The target was a bacterial tRNA/rRNA methyltransferase.

Target sequence: MAPLSKNKIKYIHSLEQKKIRKEERVFLAEGPKLVGDLLEYFPCRFLAATSLWLQSHPNIYAGEIAEVSQEELSRASLLKTPQQVLAILEQPQYTLTPDIARHSLCLALDDVQDPGNLGTIIRLADWFGIEDIICSQNTVDVYNPKTVQATMGGIARVRVHYTSLPDFIRSQGKEIPVFGTFLDGQNMYEQPLAANGLIVMGNEGNGIGKEVEALINRKLYIPNYPQGQETSESLNVAIATAVICAEFRRQAAWK

Starting binder: EVTRRAEWAEVRDPRDGRFYQAAVVFRYDPDRGAYLPQYVRLRRGRRYRPRPLDDGRFEAVPLR

The two are predicted to dock like this:
């Protein structure tokens, strides 16, 4: 086992940069439970951990393992509160099948910018049995370290794809329902929803872009309470996603 | 000693017949002196037994 070198610490810190993560095809995860869970899903190139963590995980494999002090981990960590293990894991290369929305319910994310929101949305997808999320190219990188931490392990169970959203939606065919939320949409609770298709969620400030909006064939809104009361605020995109997914799954399970 | 090794492979999911990239976990078997495929996790974290195919891919078989 090798200790953490100055060069290794610089490399770990460089993984804050999307360019480096993409070139190296890796991502960083920190934390005893998260790393322990993710090691079963992703090949691991490098792992640094305390003696205590390694003793409780004797059967792990990584390309390189460093037994380190907590002080050494604190120098390498990207977290405000360093944990007892960090790992550099290999990024998957998922294939986006062209008929996925015919057979399952998927999320489509148009320009979601905040790493925390994306991480929460991945957790929600996992909770509600959504296995695929299709992101616009300008949506925040799922392998952003803050996003990885925020998924709480959901990154291992939900596939995240990046593509041209307008092109992807056009390729799905007319029979595929494409839902989005708008103030001029129909009350979500009064509409029959579907077990398949796309639920489109938009940018935190700007909402769904005009090109994607033109491709939505099912406009919904989430009613406020009491109905008719003025509000100038919209729901956070992750919260709105949870509310929408809950109603889709409620109708699927309890009609 | 490290007894578990994860490697990328294409794995056929029995639920839909499609191939997905997944990490196949190998474990050293001291009786055989070799790393043997132990399990793979697919959708929603379910574990399957990875059975090798002729082309270097696997199929996922339910655990016994």

Every structure and effect on binding described here came from computation, not from experiment.

## Mutant 1: Val25 to histidine

The binder bearing histidine in place of Val25 was predicted to far outperform the starting design. Valine, on strand 2, had made no stable contact, whereas histidine lay against the target's Glu40 and hydrogen-bonded to its backbone. A longer, polar side chain probably reached a partner that valine could not. This mutant became the parent, the best design so far and the base for further swaps.

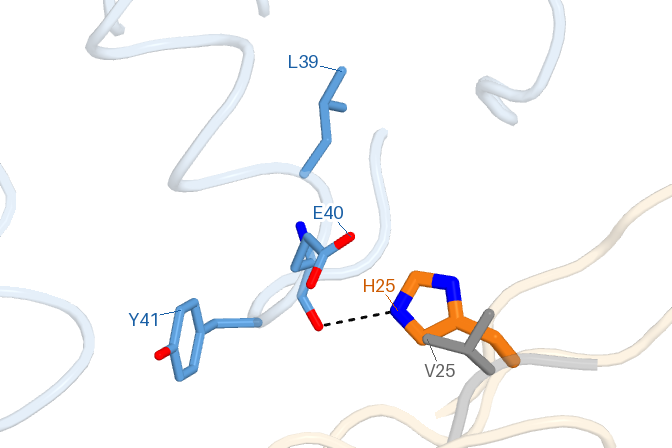
Histidine (orange) in place of Val25 (gray), with target residues Leu39, Glu40 and Tyr41 in blue. Only one of the repeated predictions is pictured each time, with dashes for its possible hydrogen bonds; some don't hold up in repeat predictions, and the text doesn't count them.

## Mutant 2: Gln21 to glutamate

Putting glutamate in place of Gln21 greatly loosened the parent's modelled grip. This strand 2 position kept its packing and backbone hydrogen bond with the target's Gln93 but lost contact with Pro92. Burying a charge where a neutral amide had sat may have been costly.

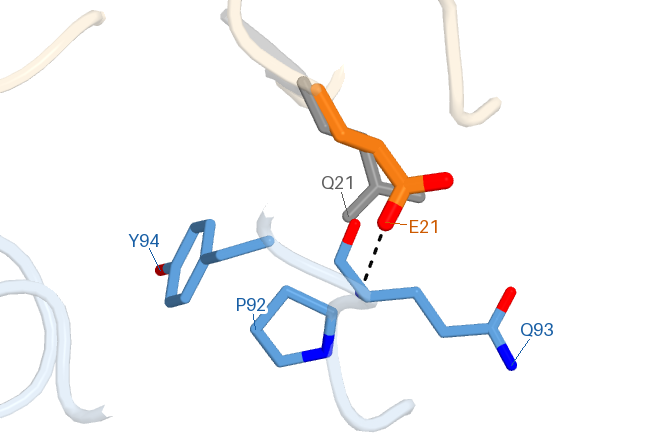
Glutamate in place of Gln21, with target Pro92, Gln93 and Tyr94.

## Mutant 3: Ala23 to valine

With valine in place of Ala23, the predicted complex weakened. Alanine, on strand 2, already rested against the target's Phe42 and Pro43. Valine reached Tyr41 as well, but the binder's Arg41 lost its hydrogen bond to that tyrosine, suggesting that the branched side chain crowded a snug site.

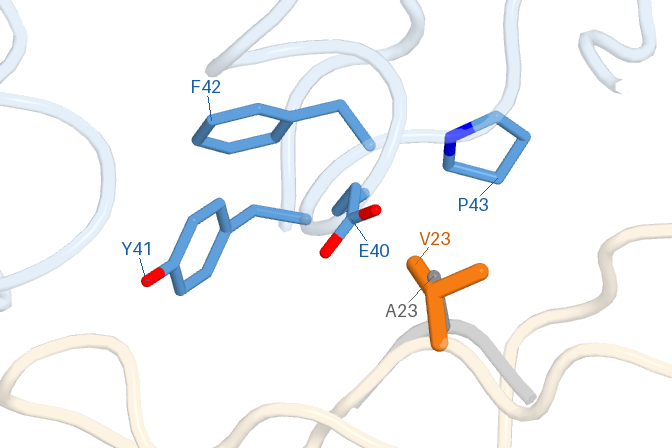
Valine in place of Ala23, with target Tyr41, Phe42 and Pro43.

## Mutant 4: Val2 to glutamine

The binder carrying glutamine in place of Val2 was predicted to perform like the parent. Valine, in the N-terminal loop, had no lasting contact, while glutamine touched the target's Tyr61 and hydrogen-bonded to the Ala62 backbone. Such peripheral contacts may have offered little over water, and the swap was not kept.

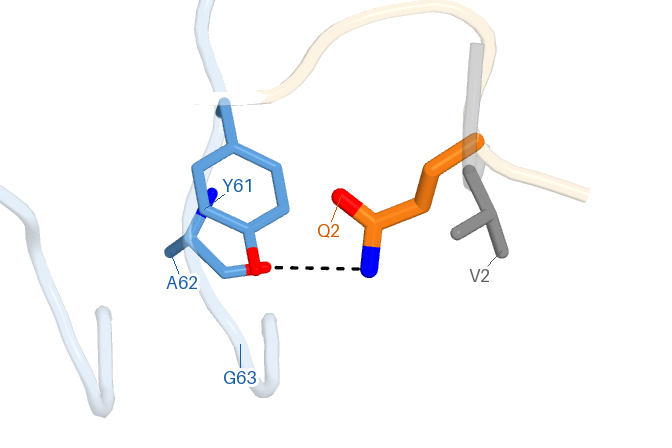
Glutamine in place of Val2, with target Tyr61, Ala62 and Gly63.

## Mutant 5: Trp8 to asparagine

Introducing asparagine in place of Trp8 sharply reduced predicted binding, and the mutant could not be placed reliably on the target. From strand 1, tryptophan had spanned the target's Phe42, Pro43, Glu90, Gln91 and Pro92 and hydrogen-bonded to Glu90. A small amide presumably could not replace a broad ring bridging two stretches of the target.

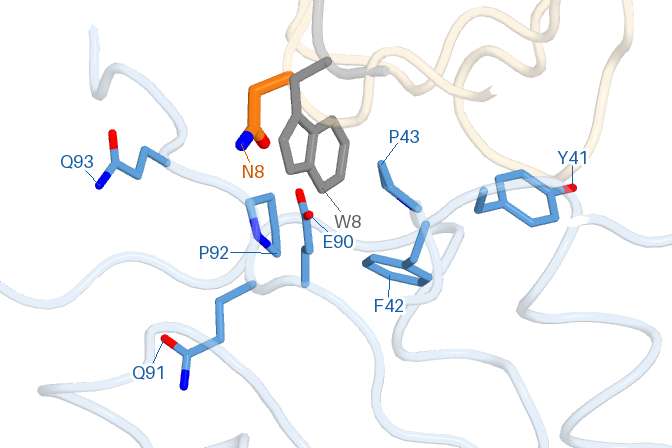
Asparagine in place of Trp8, overlaid on the parent's pose, with target Phe42, Pro43 and Glu90 to Pro92.

## Mutant 6: Arg18 to phenylalanine

Owing to phenylalanine in place of Arg18, the modelled complex weakened. The strand 2 arginine had formed a salt bridge with the target's Asp99, and the uncharged ring found no regular partner. Losing that charge pair was the likely cost.

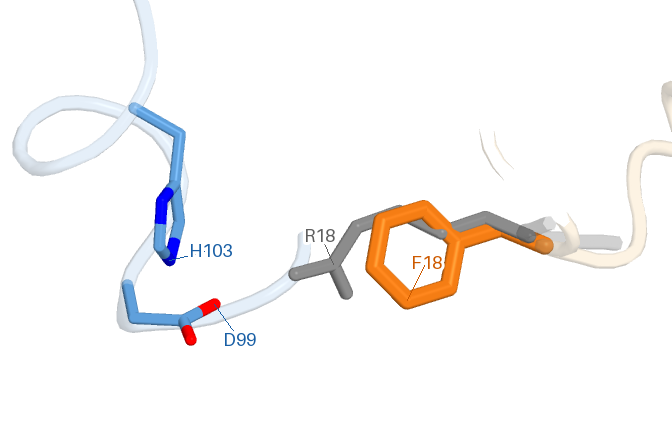
Phenylalanine in place of Arg18, with target Asp99 and His103.

## Mutant 7: Glu1 to methionine

The binder bearing methionine in place of Glu1 outperformed the parent in the predictions. Neither residue made a persistent contact from the N-terminus, although the binder's Arg44 gained packing against the target's Asp126. The contacts did not clearly explain the gain. This mutant, which retained His25, became the parent.

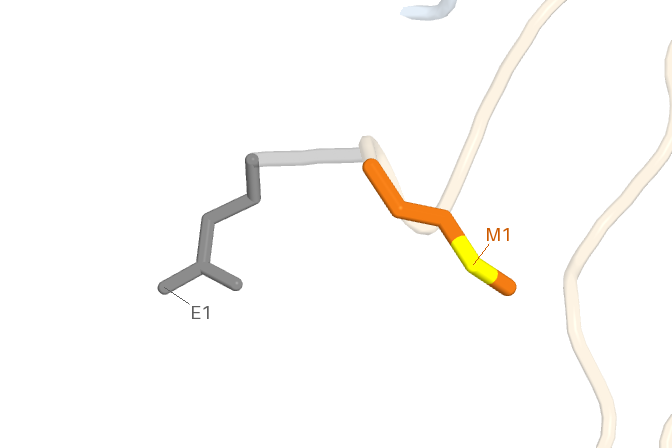
Methionine in place of Glu1, with the old binder overlaid on the new pose and no target residue near enough to draw.

## Mutant 8: Arg4 to lysine

Placing lysine in the parent in place of Arg4 left its computed grip about the same, and arginine stayed. Lysine, on strand 1, stopped packing against the target's Asn59 and Ile60. It kept the hydrogen bond to Asn59, the contact with Tyr61 and a backbone-to-backbone hydrogen bond with Ala62, which apparently sufficed.

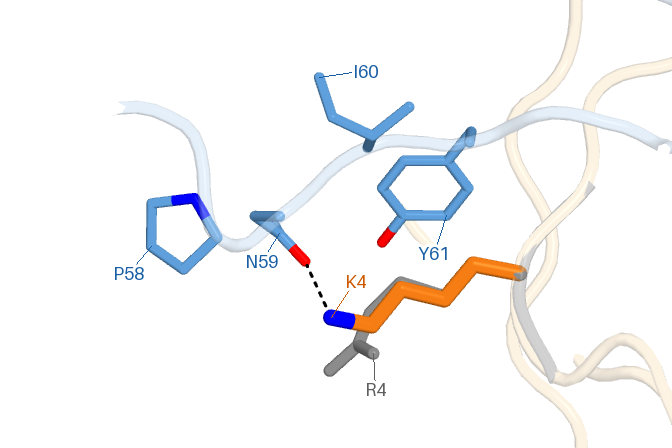
Lysine in place of Arg4, with target Asn59, Ile60 and Tyr61.

## Mutant 9: Phe26 to histidine

With histidine in place of Phe26, the predicted complex held much as before. Both rings only grazed the target's Tyr61 from strand 2, so there was probably little direct contact to gain or lose. The parent kept phenylalanine.

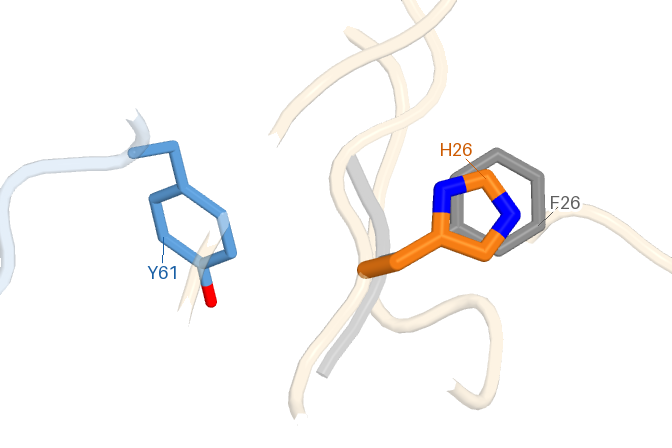
Histidine in place of Phe26, with target Tyr61.

## Mutant 10: Arg5 to tyrosine

The binder with tyrosine in place of Arg5 was predicted to underperform the parent. Arginine, on strand 1, had only brushed the target's Tyr61 and Ala62. Tyrosine settled against Tyr61, but the binder's neighbouring Arg4 lost its packing with target Ile60 and Tyr61 and its backbone bond to Ala62. The new contact seemed to displace more useful ones.

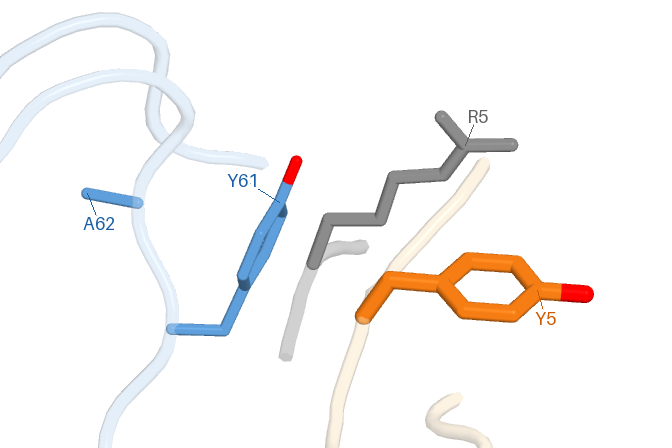
Tyrosine in place of Arg5, with target Tyr61 and Ala62.

## Mutant 11: Arg44 to lysine

Installing lysine in place of Arg44 left the modelled grip essentially unchanged, and the swap was not adopted. This loop arginine had packed and formed salt bridges with the target's Asp126 and Glu131, and hydrogen-bonded to the Asp126 backbone. Lysine kept only the Asp126 salt bridge, while the binder's Arg43 gained a hydrogen bond to the target's Arg157 backbone. Positive charge appeared to be the main requirement.

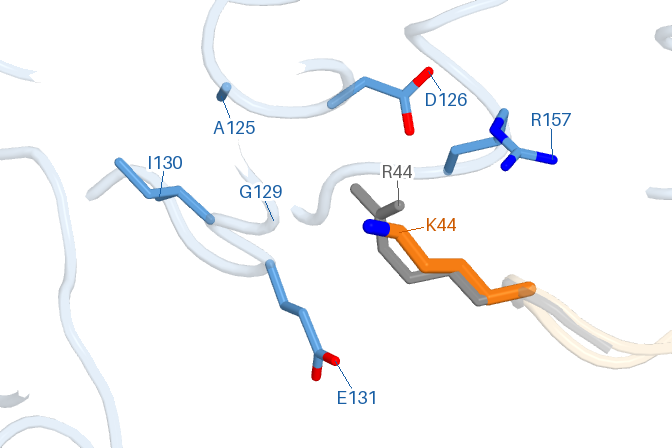
Lysine in place of Arg44, with target Asp126, Glu131 and Arg157.

## Mutant 12: Ala6 to valine

Owing to valine in place of Ala6, the computed complex weakened. This strand 1 position still met the target's Pro43 and now reached Tyr61. However, the binder's Arg4 and Trp8 lost their hydrogen bonds to the target backbone at Ala62 and Gln91, respectively. The extra bulk may have nudged the strand out of position.

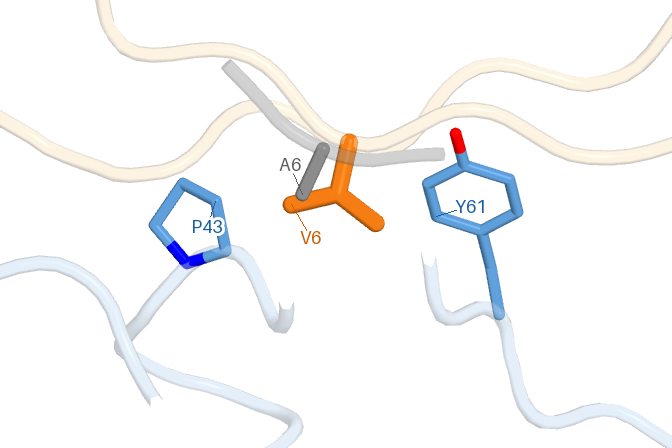
Valine in place of Ala6, with target Pro43 and Tyr61.

## Mutant 13: Arg44 to phenylalanine

The binder carrying phenylalanine in place of Arg44 fell far below the parent in predicted binding. The ring gave up the salt bridges to the target's Asp126 and Glu131 and merely skimmed Arg157. The binder's Arg4 and Trp8 also lost their bonds to the target backbone. Given that lysine was tolerated, the missing charge was the likeliest cause.

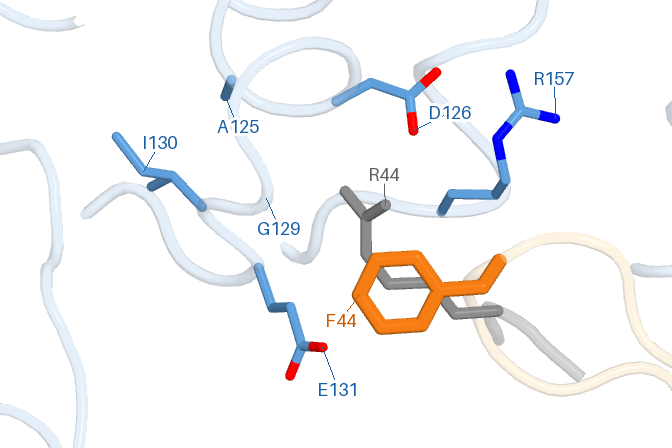
Phenylalanine in place of Arg44, with target Asp126, Glu131 and Arg157.

## Mutant 14: Arg4 to threonine

Setting threonine in place of Arg4 loosened the parent's predicted grip. Threonine touched the target's Tyr61 and hydrogen-bonded to the Ile60 backbone, but lacked the bonds to Asn59 and Ala62 that arginine and lysine shared. A long, positive side chain probably suited that arrangement better than a short, branched one.

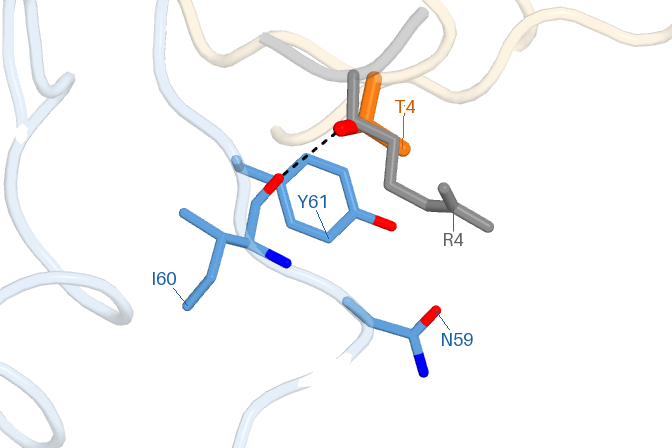
Threonine in place of Arg4, with target Asn59, Ile60 and Tyr61.

## Mutant 15: Phe26 to tyrosine

With tyrosine in place of Phe26, the modelled complex weakened. The faint contact with the target's Tyr61 disappeared, and the binder's Arg4 lost its packing with Ile60 and Tyr61 and its backbone bond to Ala62, although other contacts formed. Since histidine was tolerated here, the longer tyrosine may have shifted how the binder sat.

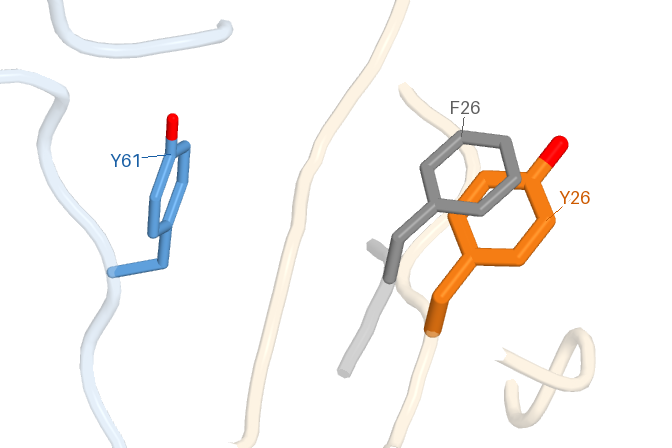
Tyrosine in place of Phe26, with target Tyr61.

## What the predictions favored

The best design was mutant 7, with methionine in place of Glu1 and histidine in place of Val25. It was predicted to bind far better than the start, with a confidently modelled interface.

Final binder: MVTRRAEWAEVRDPRDGRFYQAAVHFRYDPDRGAYLPQYVRLRRGRRYRPRPLDDGRFEAVPLR

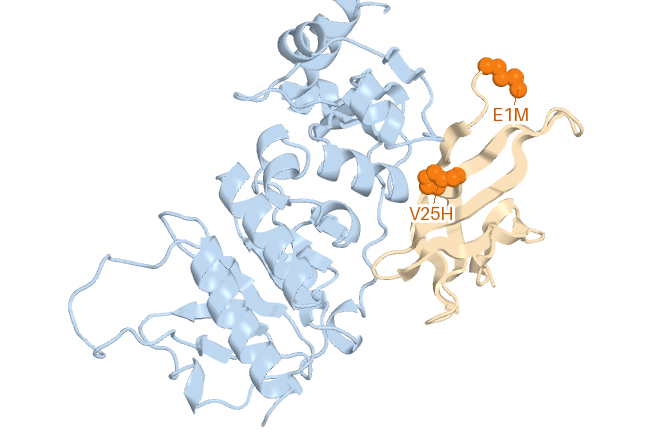
The final complex, with the target in pale blue, the binder in pale orange and its Met1 and His25 side chains as orange spheres.

The predictions favored a large aromatic residue at binder position 8, where tryptophan covered the target's Phe42, Pro43 and Pro92, with small alanines at 6 and 23. They preferred neutral glutamine at 21 beside target Gln93, and histidine at 25 to reach the target backbone around Leu39 and Glu40. Methionine beat glutamate at position 1 for unclear reasons.

Long, positive side chains were favored at binder position 44 facing target Asp126 and Glu131, at 18 near Asp99, and at 4 beside Asn59. The changes to avoid were removing those charges, shrinking Trp8, making position 21 acidic, and adding bulk at 6 or 23 or tyrosine at 5 or 26. Several of these swaps added contacts, yet predicted binding fell whenever binder position 4 lost its backbone bond to the target's Ala62.